Tuning a helical minibinder against a gammaproteobacterial glycoside hydrolase family protein

The surface this binder covers runs from the end of a target helix, through a loop rich in aromatic and polar side chains, and onto a strand. The target is a glycoside hydrolase family protein from Gammaproteobacteria, possibly a single domain of it, and the binder has 63 residues.

Target sequence: MQITETFKNKIKSNEGSKEYQIHLGYFRNKRYHLYRCSQGFRTIGFGHNAESEIQKDPKAYINGVTEQEAEQLLEMDIQKAVTQANYYFNIKDHNLAIQELVVELIFQLGIGTALKFKRFKAHLDAKRYKEAADELIASNWYKQTPSRVQKHVDVLRSQQ

Starting binder: MSEKEKIEKILQILHDIIFIIEDIVMYLKKKKGGKNDKELKFAKYILKQLKKIFRELSKIINN

In silico complex, binder last:
């Protein structure tokens, strides 16, 4: 899967705008600064989970990151999600729309949480896309962010 | 040190305090549905006030 600018911009728009971060005080002096996401993880840039880096170095990101550094973290995180999607979900067996769906799911939830969606994965692996969509509708993820997950439901339901 | 550099250092100190209070709030929530309602409410109030001060001070940097 090639990572397009369109796909990157889609991810960025879902992870909070620079304007929104300015309002909260997390973007200032041309730098993104650490904040806690809704799940309590220290986060920087475009949704980069910084907990492992801070555990190794308590001063990691203490002065924030530049726009270029935030873009580099985003690219690395997307590539990690693509690698995980290939390995755990065999996304090359699916069309591009489904590949992007799986990569986004992993990017936003993390691979550990994504793999807990066992019935979703079983339906996806069998290319039962309508049944996979039903599993997303039934999920807590849908209840928490219905507009975001509905887009994935629509993609799955449009297959076949 | 410039005024903006001083304000940035103050913002970093405030944010460290905010992280500490956020840890306290998360701990109190894990005590089985917030059965320590008074303590949780107080911690949330402090967090809200600190975040308000933080946002107001950050506007000086972005102007």
């Amino acid at each position: 899967m090639q990572i397009t600018e369109t796909f990157k911009n889609k991810i960025k728009s879902n992870e909070g705008s620079k304007e929104y971060q300015i309002h909260l005080g997390y973007f200032r002096n041309k730098r993104y600064h650490l904040y806690r996401c809704s799940q309590g993880f220290r986060t920087i840039g475009f949704g980069h989970n910084a907990e492992s880096e801070i555990q190794k170095d308590p001063k990691a990101y203490i002065n924030g990151v530049t726009e270029q550094e935030a873009e580099q973290l985003l690219e690395m995180d997307i590539q990690k999600a693509v690698t995980q999607a290939n390995y755990y979900f065999n996304i090359k067996d699916h069309n591009l729309a489904i590949q992007e769906l799986v990569v986004e799911l992993i990017f936003q939830l993390g691979i550990g949480t994504a793999l807990k969606f066992k019935r979703f994965k079983a339906h996806l692996d069998a290319k039962r896309y309508k049944e996979a969509a039903d599993e997303l509708i039934a999920s807590n993820w849908y209840k928490q962010t219905p507009s975001r997950v509905q887009k994935h439901v629509d993609v799955l339901r449009s297959q076949q | 040190m410039s005024e903006k550099e001083k304000i940035e250092k103050i913002l970093q100190i405030l944010h460290d305090i905010i992280f500490i209070i956020e840890d306290i709030v998360m701990y109190l929530k894990k005590k089985k549905g917030g059965k320590n309602d008074k303590e949780l409410k107080f911690a949330k109030y402090i967090l809200k006030q600190l975040k308000k001060i933080f946002r107001e001070l950050s506007k000086i940097i972005n102007n």

Every structure and outcome here comes from a computational prediction, and none has been checked by experiment. Residues belong to the binder unless marked as the target's.

At the start, helix 1 sets Glu8 and Leu11 against target Arg28 in the loop, while Phe19, Glu22, Asp23 and Met26 gather around target Arg36 on the strand. Helix 2 follows the target's helix end and loop with Phe54, Arg55, Ile61 and Asn62. Each candidate is built from the running best and compared with it.

Candidate 1 is p.Leu11Ala/p.His15Asn. Leu11 rests on target Arg28, while His15 lies against target Tyr26 and hydrogen bonds to the backbone of target Leu34. The pair outperforms the starting design in silico and becomes the running best. The smaller side chains keep the arginine contact and the backbone bond, though the tyrosine contact goes. On helix 2, Ser58 gains a bond to the backbone of target Gly25 and meets target Arg28, which Asn62 leaves. Less bulk may let the helices settle differently, but neither change can be credited alone.

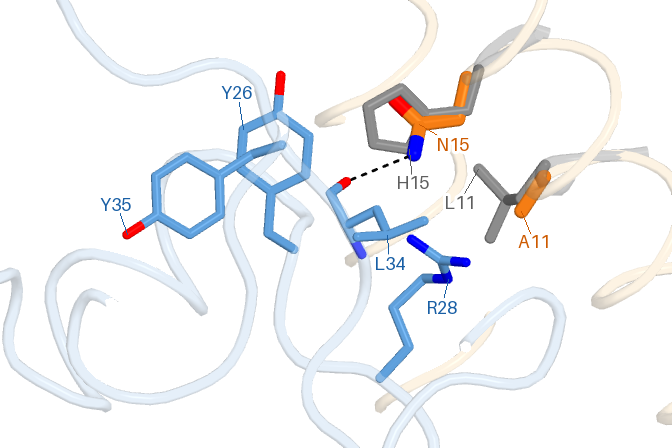
The p.Leu11Ala/p.His15Asn sites, with old side chains in gray, new ones in orange, and target Tyr26, Arg28, Leu34 and Tyr35 in blue. The close-ups each come from a single predicted structure, whose polar contacts are dashed; only those that persist from model to model count as bonds in the text.

Candidate 2 makes p.Phe54Glu/p.Ser58Thr on helix 2. Phe54 covers target Gly25, Tyr26 and Arg28, and Ser58 touches the same glycine and arginine. The calculation strongly disfavors it. No reliable binding arrangement emerges. A carboxylate is probably a poor substitute for a ring lying over the loop, and branched threonine may add crowding.

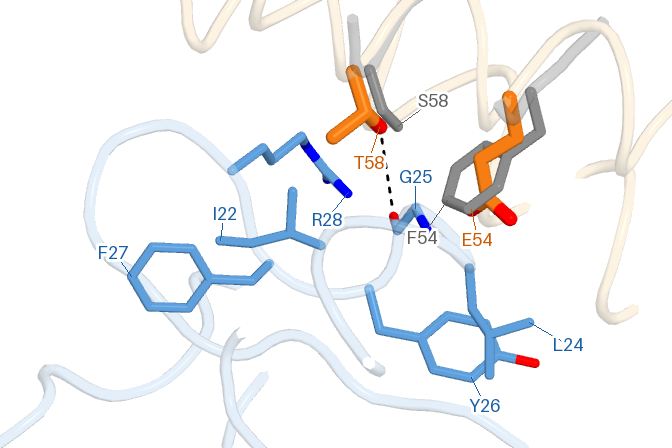
Changes p.Phe54Glu/p.Ser58Thr beside target Gly25, Tyr26 and Arg28.

In candidate 3, p.Gln12Ile/p.Phe19His, the glutamine being replaced hydrogen bonds to target Asn63, and the phenylalanine sits among target Leu34, Tyr35, Arg36 and Arg42. This is predicted to be very harmful, and the binder's placement becomes uncertain. Isoleucine cannot make the side-chain bond, and histidine may be too polar for that patch.

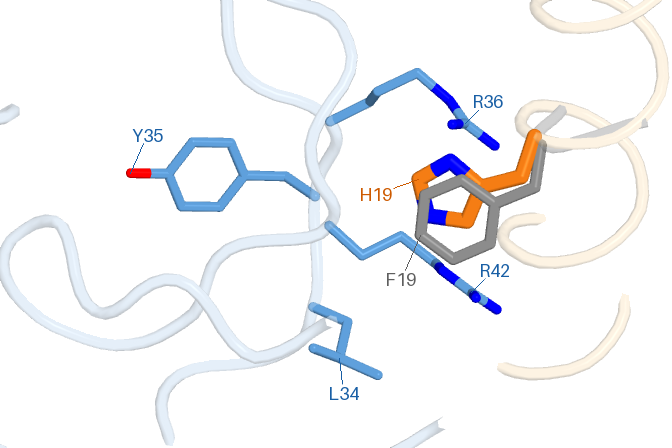
The p.Phe19His change, overlaid on the earlier design's pose, with target Leu34, Tyr35, Arg36 and Arg42.

Candidate 4 carries p.Lys4Arg/p.Phe54Ala. Lys4, early in helix 1, only grazes target Asn29, whereas Phe54 spans target Gly25, Tyr26 and Arg28. It underperforms badly in silico, with no dependable complex to inspect. Losing the ring is the likelier cause, since the other change is peripheral and keeps its charge.

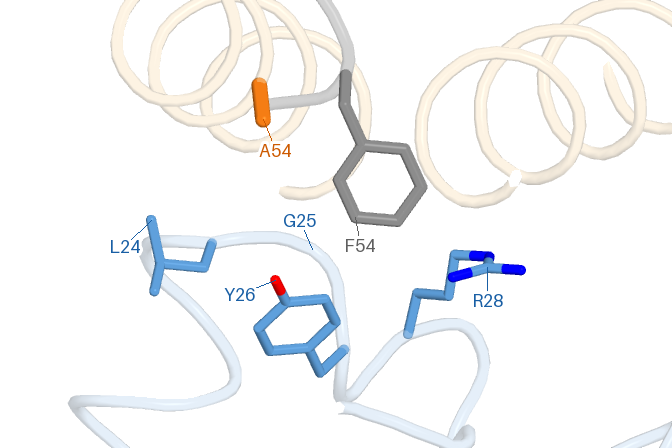
A view of p.Phe54Ala with target Leu24, Gly25, Tyr26 and Arg28.

Candidate 5 is p.Glu8Trp/p.Gln12Tyr. Glu8 forms a salt bridge with target Arg28 and a hydrogen bond with target Asn29, and Gln12 bonds to target Asn63. The pair is heavily disfavored by the calculation, which cannot place the binder with confidence. Large aromatics on neighboring helical turns remove a charge pair and may overfill this polar region.

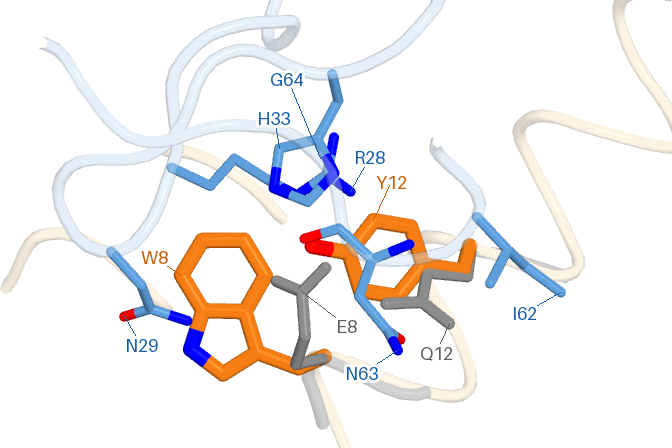
Changes p.Glu8Trp/p.Gln12Tyr, laid onto the earlier pose, near target Arg28, Asn29 and Asn63.

With p.Phe54Met/p.Ile61Tyr, candidate 6 alters the ring over target Gly25, Tyr26 and Arg28 and the isoleucine beside that arginine. The predicted harm is large. Met54 reaches only target Gly25, and although Tyr61 adds contact with target Asn29, the hydrogen bonds from Glu8, Gln12 and Ser58 disappear. Flexible methionine may lack the necessary flat surface, or the tyrosine may push the binder out of position.

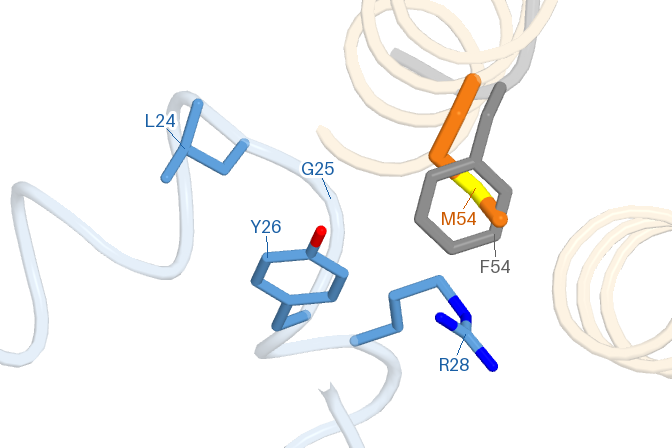
The p.Phe54Met site facing target Leu24, Gly25, Tyr26 and Arg28.

Candidate 7, p.Glu8Ala/p.Glu22Arg, replaces the glutamates that pair with target Arg28 and Arg36, respectively. It underperforms the running best by a wide margin in silico, and its docking is unresolved. Electrostatics offers a plausible reason: one target arginine loses its acidic partner, and the other would face a positive charge.

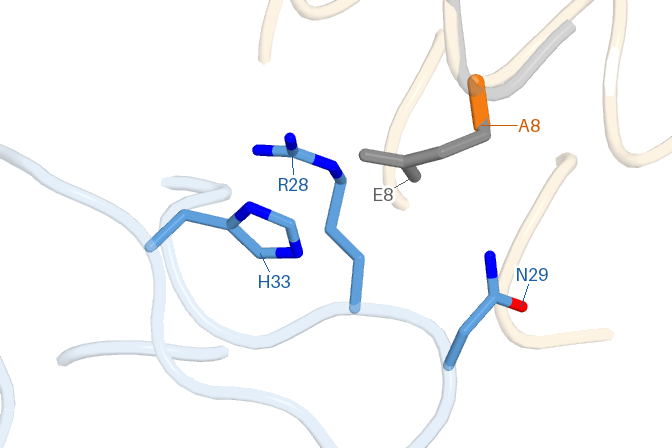
The p.Glu8Ala change, superimposed on the earlier pose, with target Arg28, Asn29 and His33.

Candidate 8 is p.Ser58Gly alone. Ser58 lies against target Gly25 and Arg28 and bonds to the glycine's backbone. The change is favored by the calculation and is carried forward. Gly58 merely brushes those residues and the bond is gone, so the contacts do not explain the gain. Perhaps having no side chain lets helix 2 fit the loop more comfortably, despite glycine's usual cost in a helix.

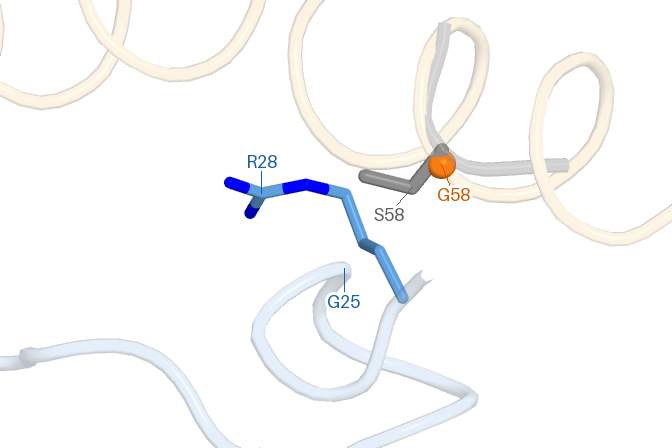
A close-up of p.Ser58Gly with target Gly25 and Arg28.

Candidate 9 makes p.Arg55Lys, where the arginine leans on His23 and Leu24 at the end of the target's helix. It is predicted to be harmless but no real help, so Arg55 stays. Lys55 keeps only target Leu24, suggesting that the histidine contact adds little.

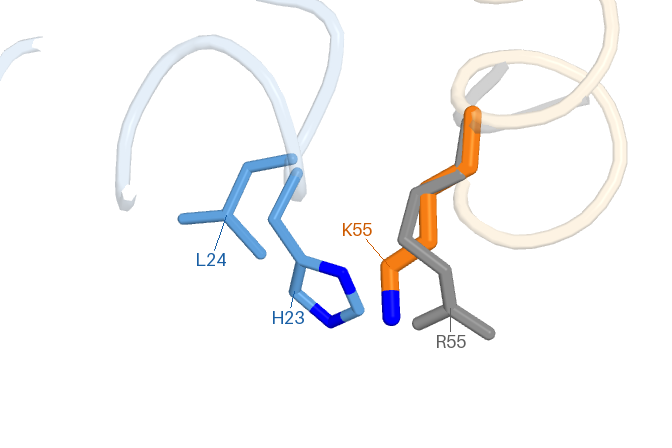
The p.Arg55Lys site next to target His23 and Leu24.

Candidate 10 introduces p.Gln12Asp/p.Gly58Asp. Gln12 bonds to target Asn63, and Gly58 skims target Gly25 and Arg28. The calculation disfavors this sharply and finds no trustworthy pose. Asp12 may be too short to reach its partner, while Asp58 may force a charge against the loop backbone. A nearby arginine evidently does not guarantee that added acids will help.

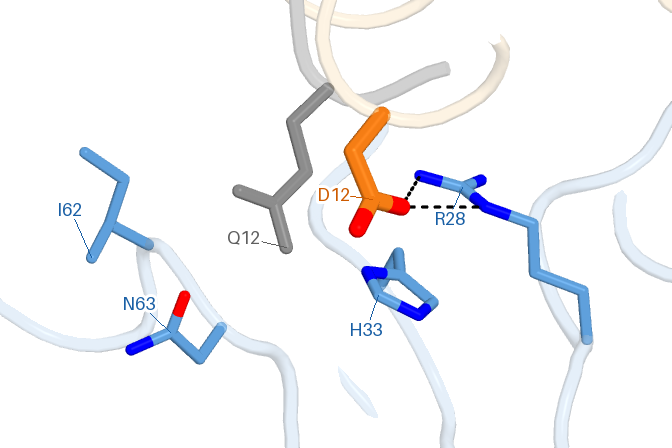
The p.Gln12Asp change among target Arg28, His33, Ile62 and Asn63.

In candidate 11, p.Phe19Leu/p.Glu22Asp, the old ring contacts target Leu34, Tyr35, Arg36 and Arg42, and the old glutamate pairs with target Arg36. The result is predicted to be very harmful. Leu19 touches target Leu34 and Tyr35 and makes a backbone hydrogen bond with target Arg36, but Asp22 forms no salt bridge and Met26 loses that arginine. Gln12 and Asn15 now bond to target Arg28. The shorter acid may simply lack reach, though the changes are not separated here.

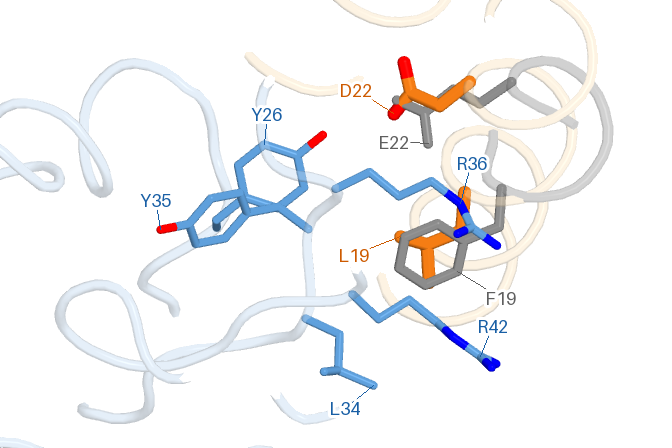
Changes p.Phe19Leu/p.Glu22Asp with target Leu34, Tyr35, Arg36 and Arg42.

Candidate 12 combines p.Asn36Lys/p.Ile61Leu. Asn36, in the binder's loop, has no lasting target contact, and Ile61 rests on target Arg28. The calculation is indifferent, and neither change is kept. Lys36 also finds no steady partner, while Leu61 holds the arginine contact, joined by Glu8 and Asn62. Either aliphatic shape seems to fit.

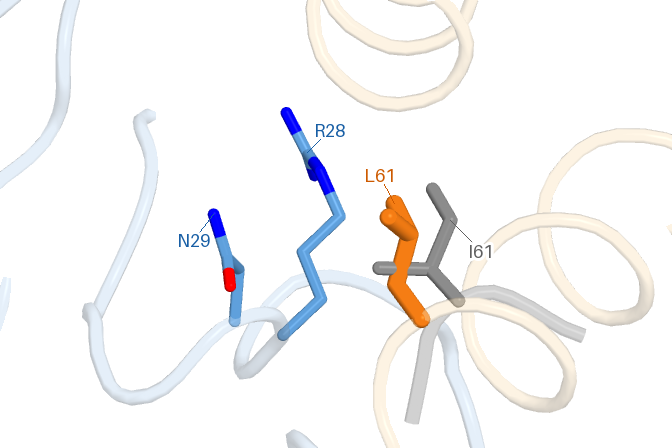
The p.Ile61Leu change beside target Arg28 and Asn29.

Candidate 13 is p.Lys4Phe/p.Ile18Met, at helix 1 positions that lightly touch target Asn29 and Tyr26, respectively. It underperforms in silico. Phe4 makes no consistent contact, Met18 settles against target Tyr26, and Glu8 loses its bond to target Asn29. Packing increases around the loop, but apparently too little to offset that lost bond or the cost of an exposed ring.

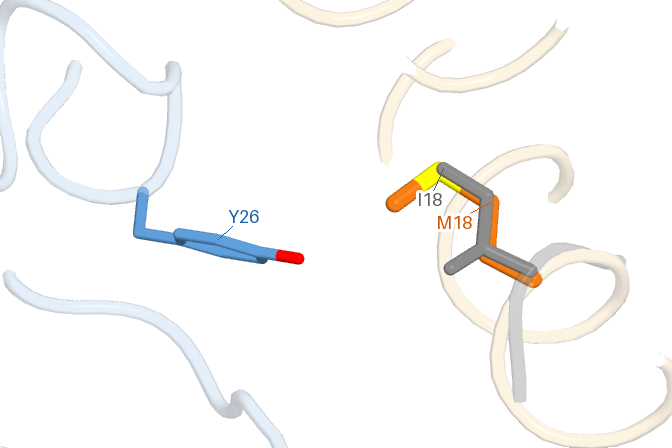
A view of p.Ile18Met and target Tyr26.

Candidate 14 takes p.Ile61Leu by itself, again at the contact with target Arg28. It comes out level in silico, and Ile61 remains. Leu61 meets the same arginine, as do Glu8 and Asn62, while the bond from Glu8 to target Asn29 lapses. That bond therefore looks dispensable, and its loss alone is unlikely to explain candidate 13.

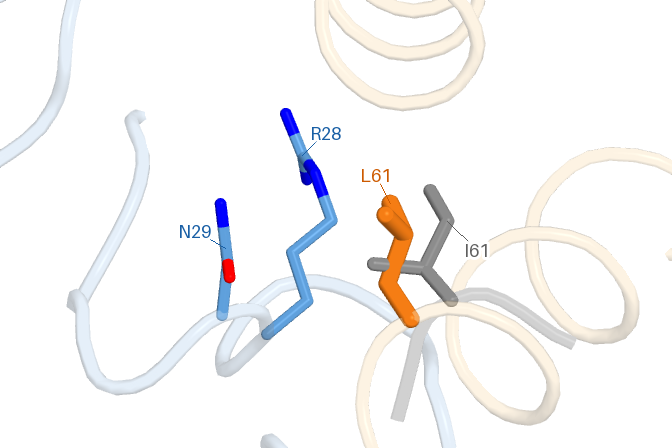
The p.Ile61Leu site with target Arg28 and Asn29.

Candidate 15 brings p.Asp16Phe/p.Phe19Leu to helix 1. Asp16 has no regular target partner, and Phe19 lies among target Leu34, Tyr35, Arg36 and Arg42. The pair is predicted to be helpful and becomes the running best. Leu19 sits on target Tyr35 and makes a backbone hydrogen bond with target Arg36. Asn15 gains a bond to target Arg28, and Glu8 trades its hydrogen bond for packing against target Arg28 and Asn29. Phe16 makes no steady contact, so any contribution is presumably indirect. Since Leu19 also appears in candidate 11, suspicion there shifts toward Asp22, unless leucine needs Phe16 beside it.

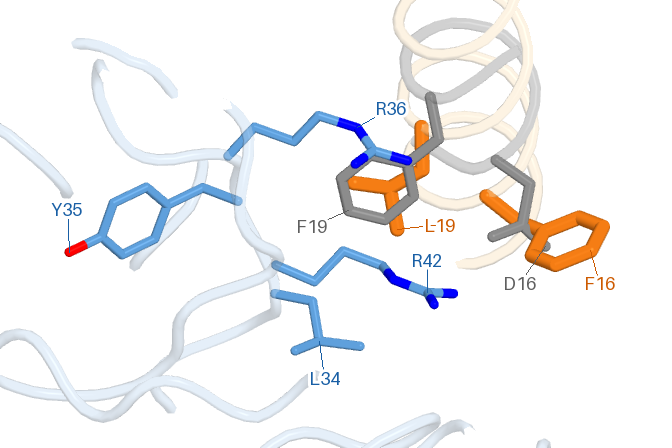
Changes p.Asp16Phe/p.Phe19Leu with target Leu34, Tyr35, Arg36 and Arg42.

Candidate 16 is p.Gln12Tyr/p.Ile61Leu. By now Gln12 only brushes target Arg28 and Asn63, and Ile61 contacts target Arg28 and Asn29. The calculation strongly disfavors the combination. Tyr12 leans on target Ile62, and neither Leu61 nor Glu8 packs against target Asn29. Because Leu61 is neutral in the earlier background, the bulky tyrosine is the likelier cause.

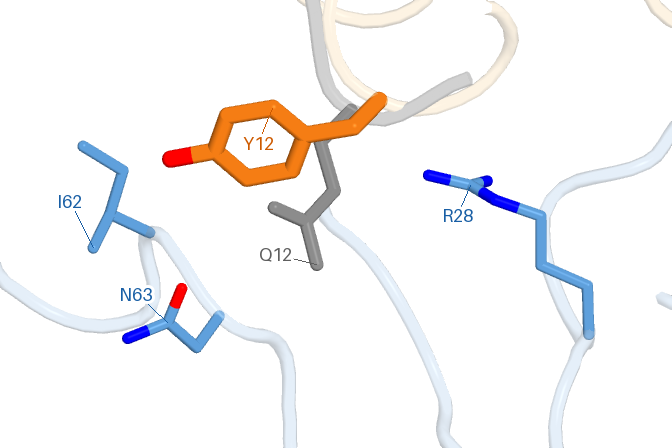
The p.Gln12Tyr change near target Arg28, Ile62 and Asn63.

Candidate 17 makes p.Asn15Arg/p.Asp23Tyr. Asn15 bonds to target Arg28 and the backbone of target Leu34, and Asp23 forms a salt bridge with target Arg36. It underperforms severely in silico, leaving no credible bound geometry. The changes would put a long cation beside one target arginine and take an acid from the other, and either could be responsible.

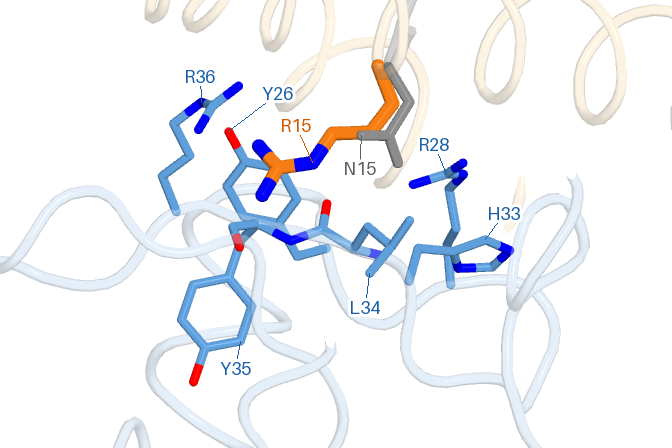
The p.Asn15Arg change, placed on the earlier pose, with target Tyr26, Arg28, Leu34 and Arg36.

In candidate 18, p.Gln12Tyr/p.Phe54Leu, the glutamine grazes target Arg28 and Asn63, and the phenylalanine covers target Gly25, Tyr26 and Arg28. This is predicted to be harmful. Leu54 retains the ring's partners, but Tyr12 again meets target Ile62, and Glu8 loses its salt bridge to target Arg28. The drop is milder than with other replacements of Phe54, hinting that leucine can partly stand in, although the accompanying changes differ.

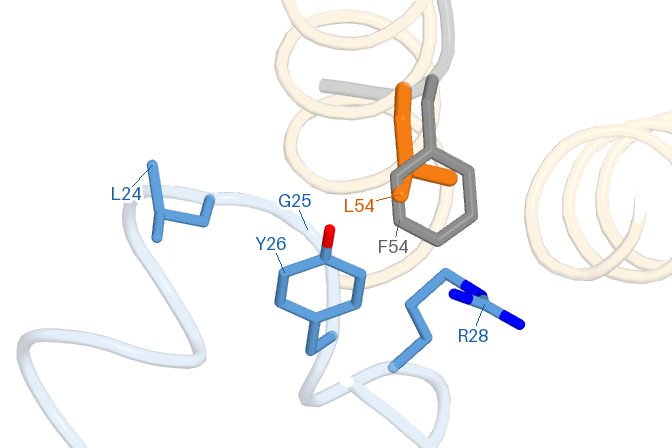
The p.Phe54Leu site against target Leu24, Gly25, Tyr26 and Arg28.

Candidate 19 pairs p.Gln12Tyr/p.Glu22Gln. Gln12 sits at the fringe of target Arg28 and Asn63, while Glu22 is charge-paired with target Arg36. It is disfavored by the calculation to a large degree. Tyr12 makes only glancing contacts, and Gln22 still lies along the arginine, now joined by Leu19, but cannot form the salt bridge. Similar shape without charge seems insufficient, though the tyrosine may share the blame.

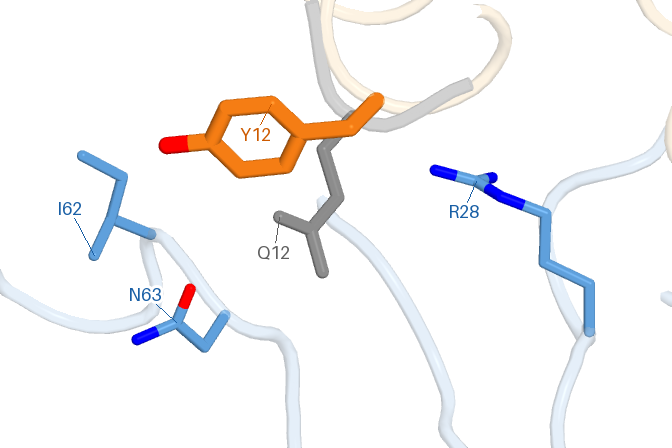
A close-up of p.Gln12Tyr with target Arg28, Ile62 and Asn63.

The overall best is candidate 15, which carries p.Leu11Ala/p.His15Asn/p.Asp16Phe/p.Phe19Leu/p.Ser58Gly. It far outperforms the starting design in silico, and its interface is predicted with confidence.

Final binder: MSEKEKIEKIAQILNFIILIIEDIVMYLKKKKGGKNDKELKFAKYILKQLKKIFRELGKIINN

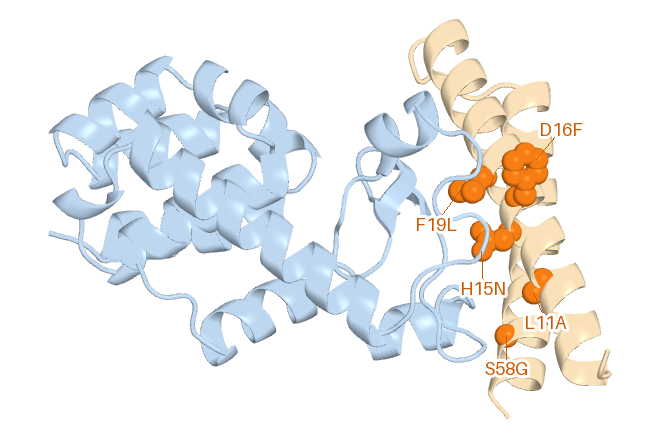
The whole final complex, with the target in pale blue, the binder in pale orange, and side chains that differ from the start as orange spheres.

The predictions favor a binder organized around target Arg28 and Arg36. Around target Arg28, they favor an acid at position 8, small Ala11, and Asn15, whose compact amide also reaches the backbone of target Leu34. Helix 2 completes that site with a broad hydrophobic side chain at 54, preferably phenylalanine, isoleucine or leucine at 61, and Asn62 bonding to the backbone of target Phe27 and Asn29. Glycine at 58 is the only gain traced to a single change, and either arginine or lysine serves at 55.

Around target Arg36, they favor Glu22 and Asp23 as charge partners, Met26 for packing, and a hydrophobic residue at 19 against target Tyr35, with leucine favored in combination with Phe16. Most disfavored changes come in pairs, so the warnings are inferences. The predictions argue against shortening, neutralizing or reversing the acids that face the target's arginines, against replacing Gln12, especially with tyrosine, and against a small or charged residue at 54 or added bulk at 15 and 58.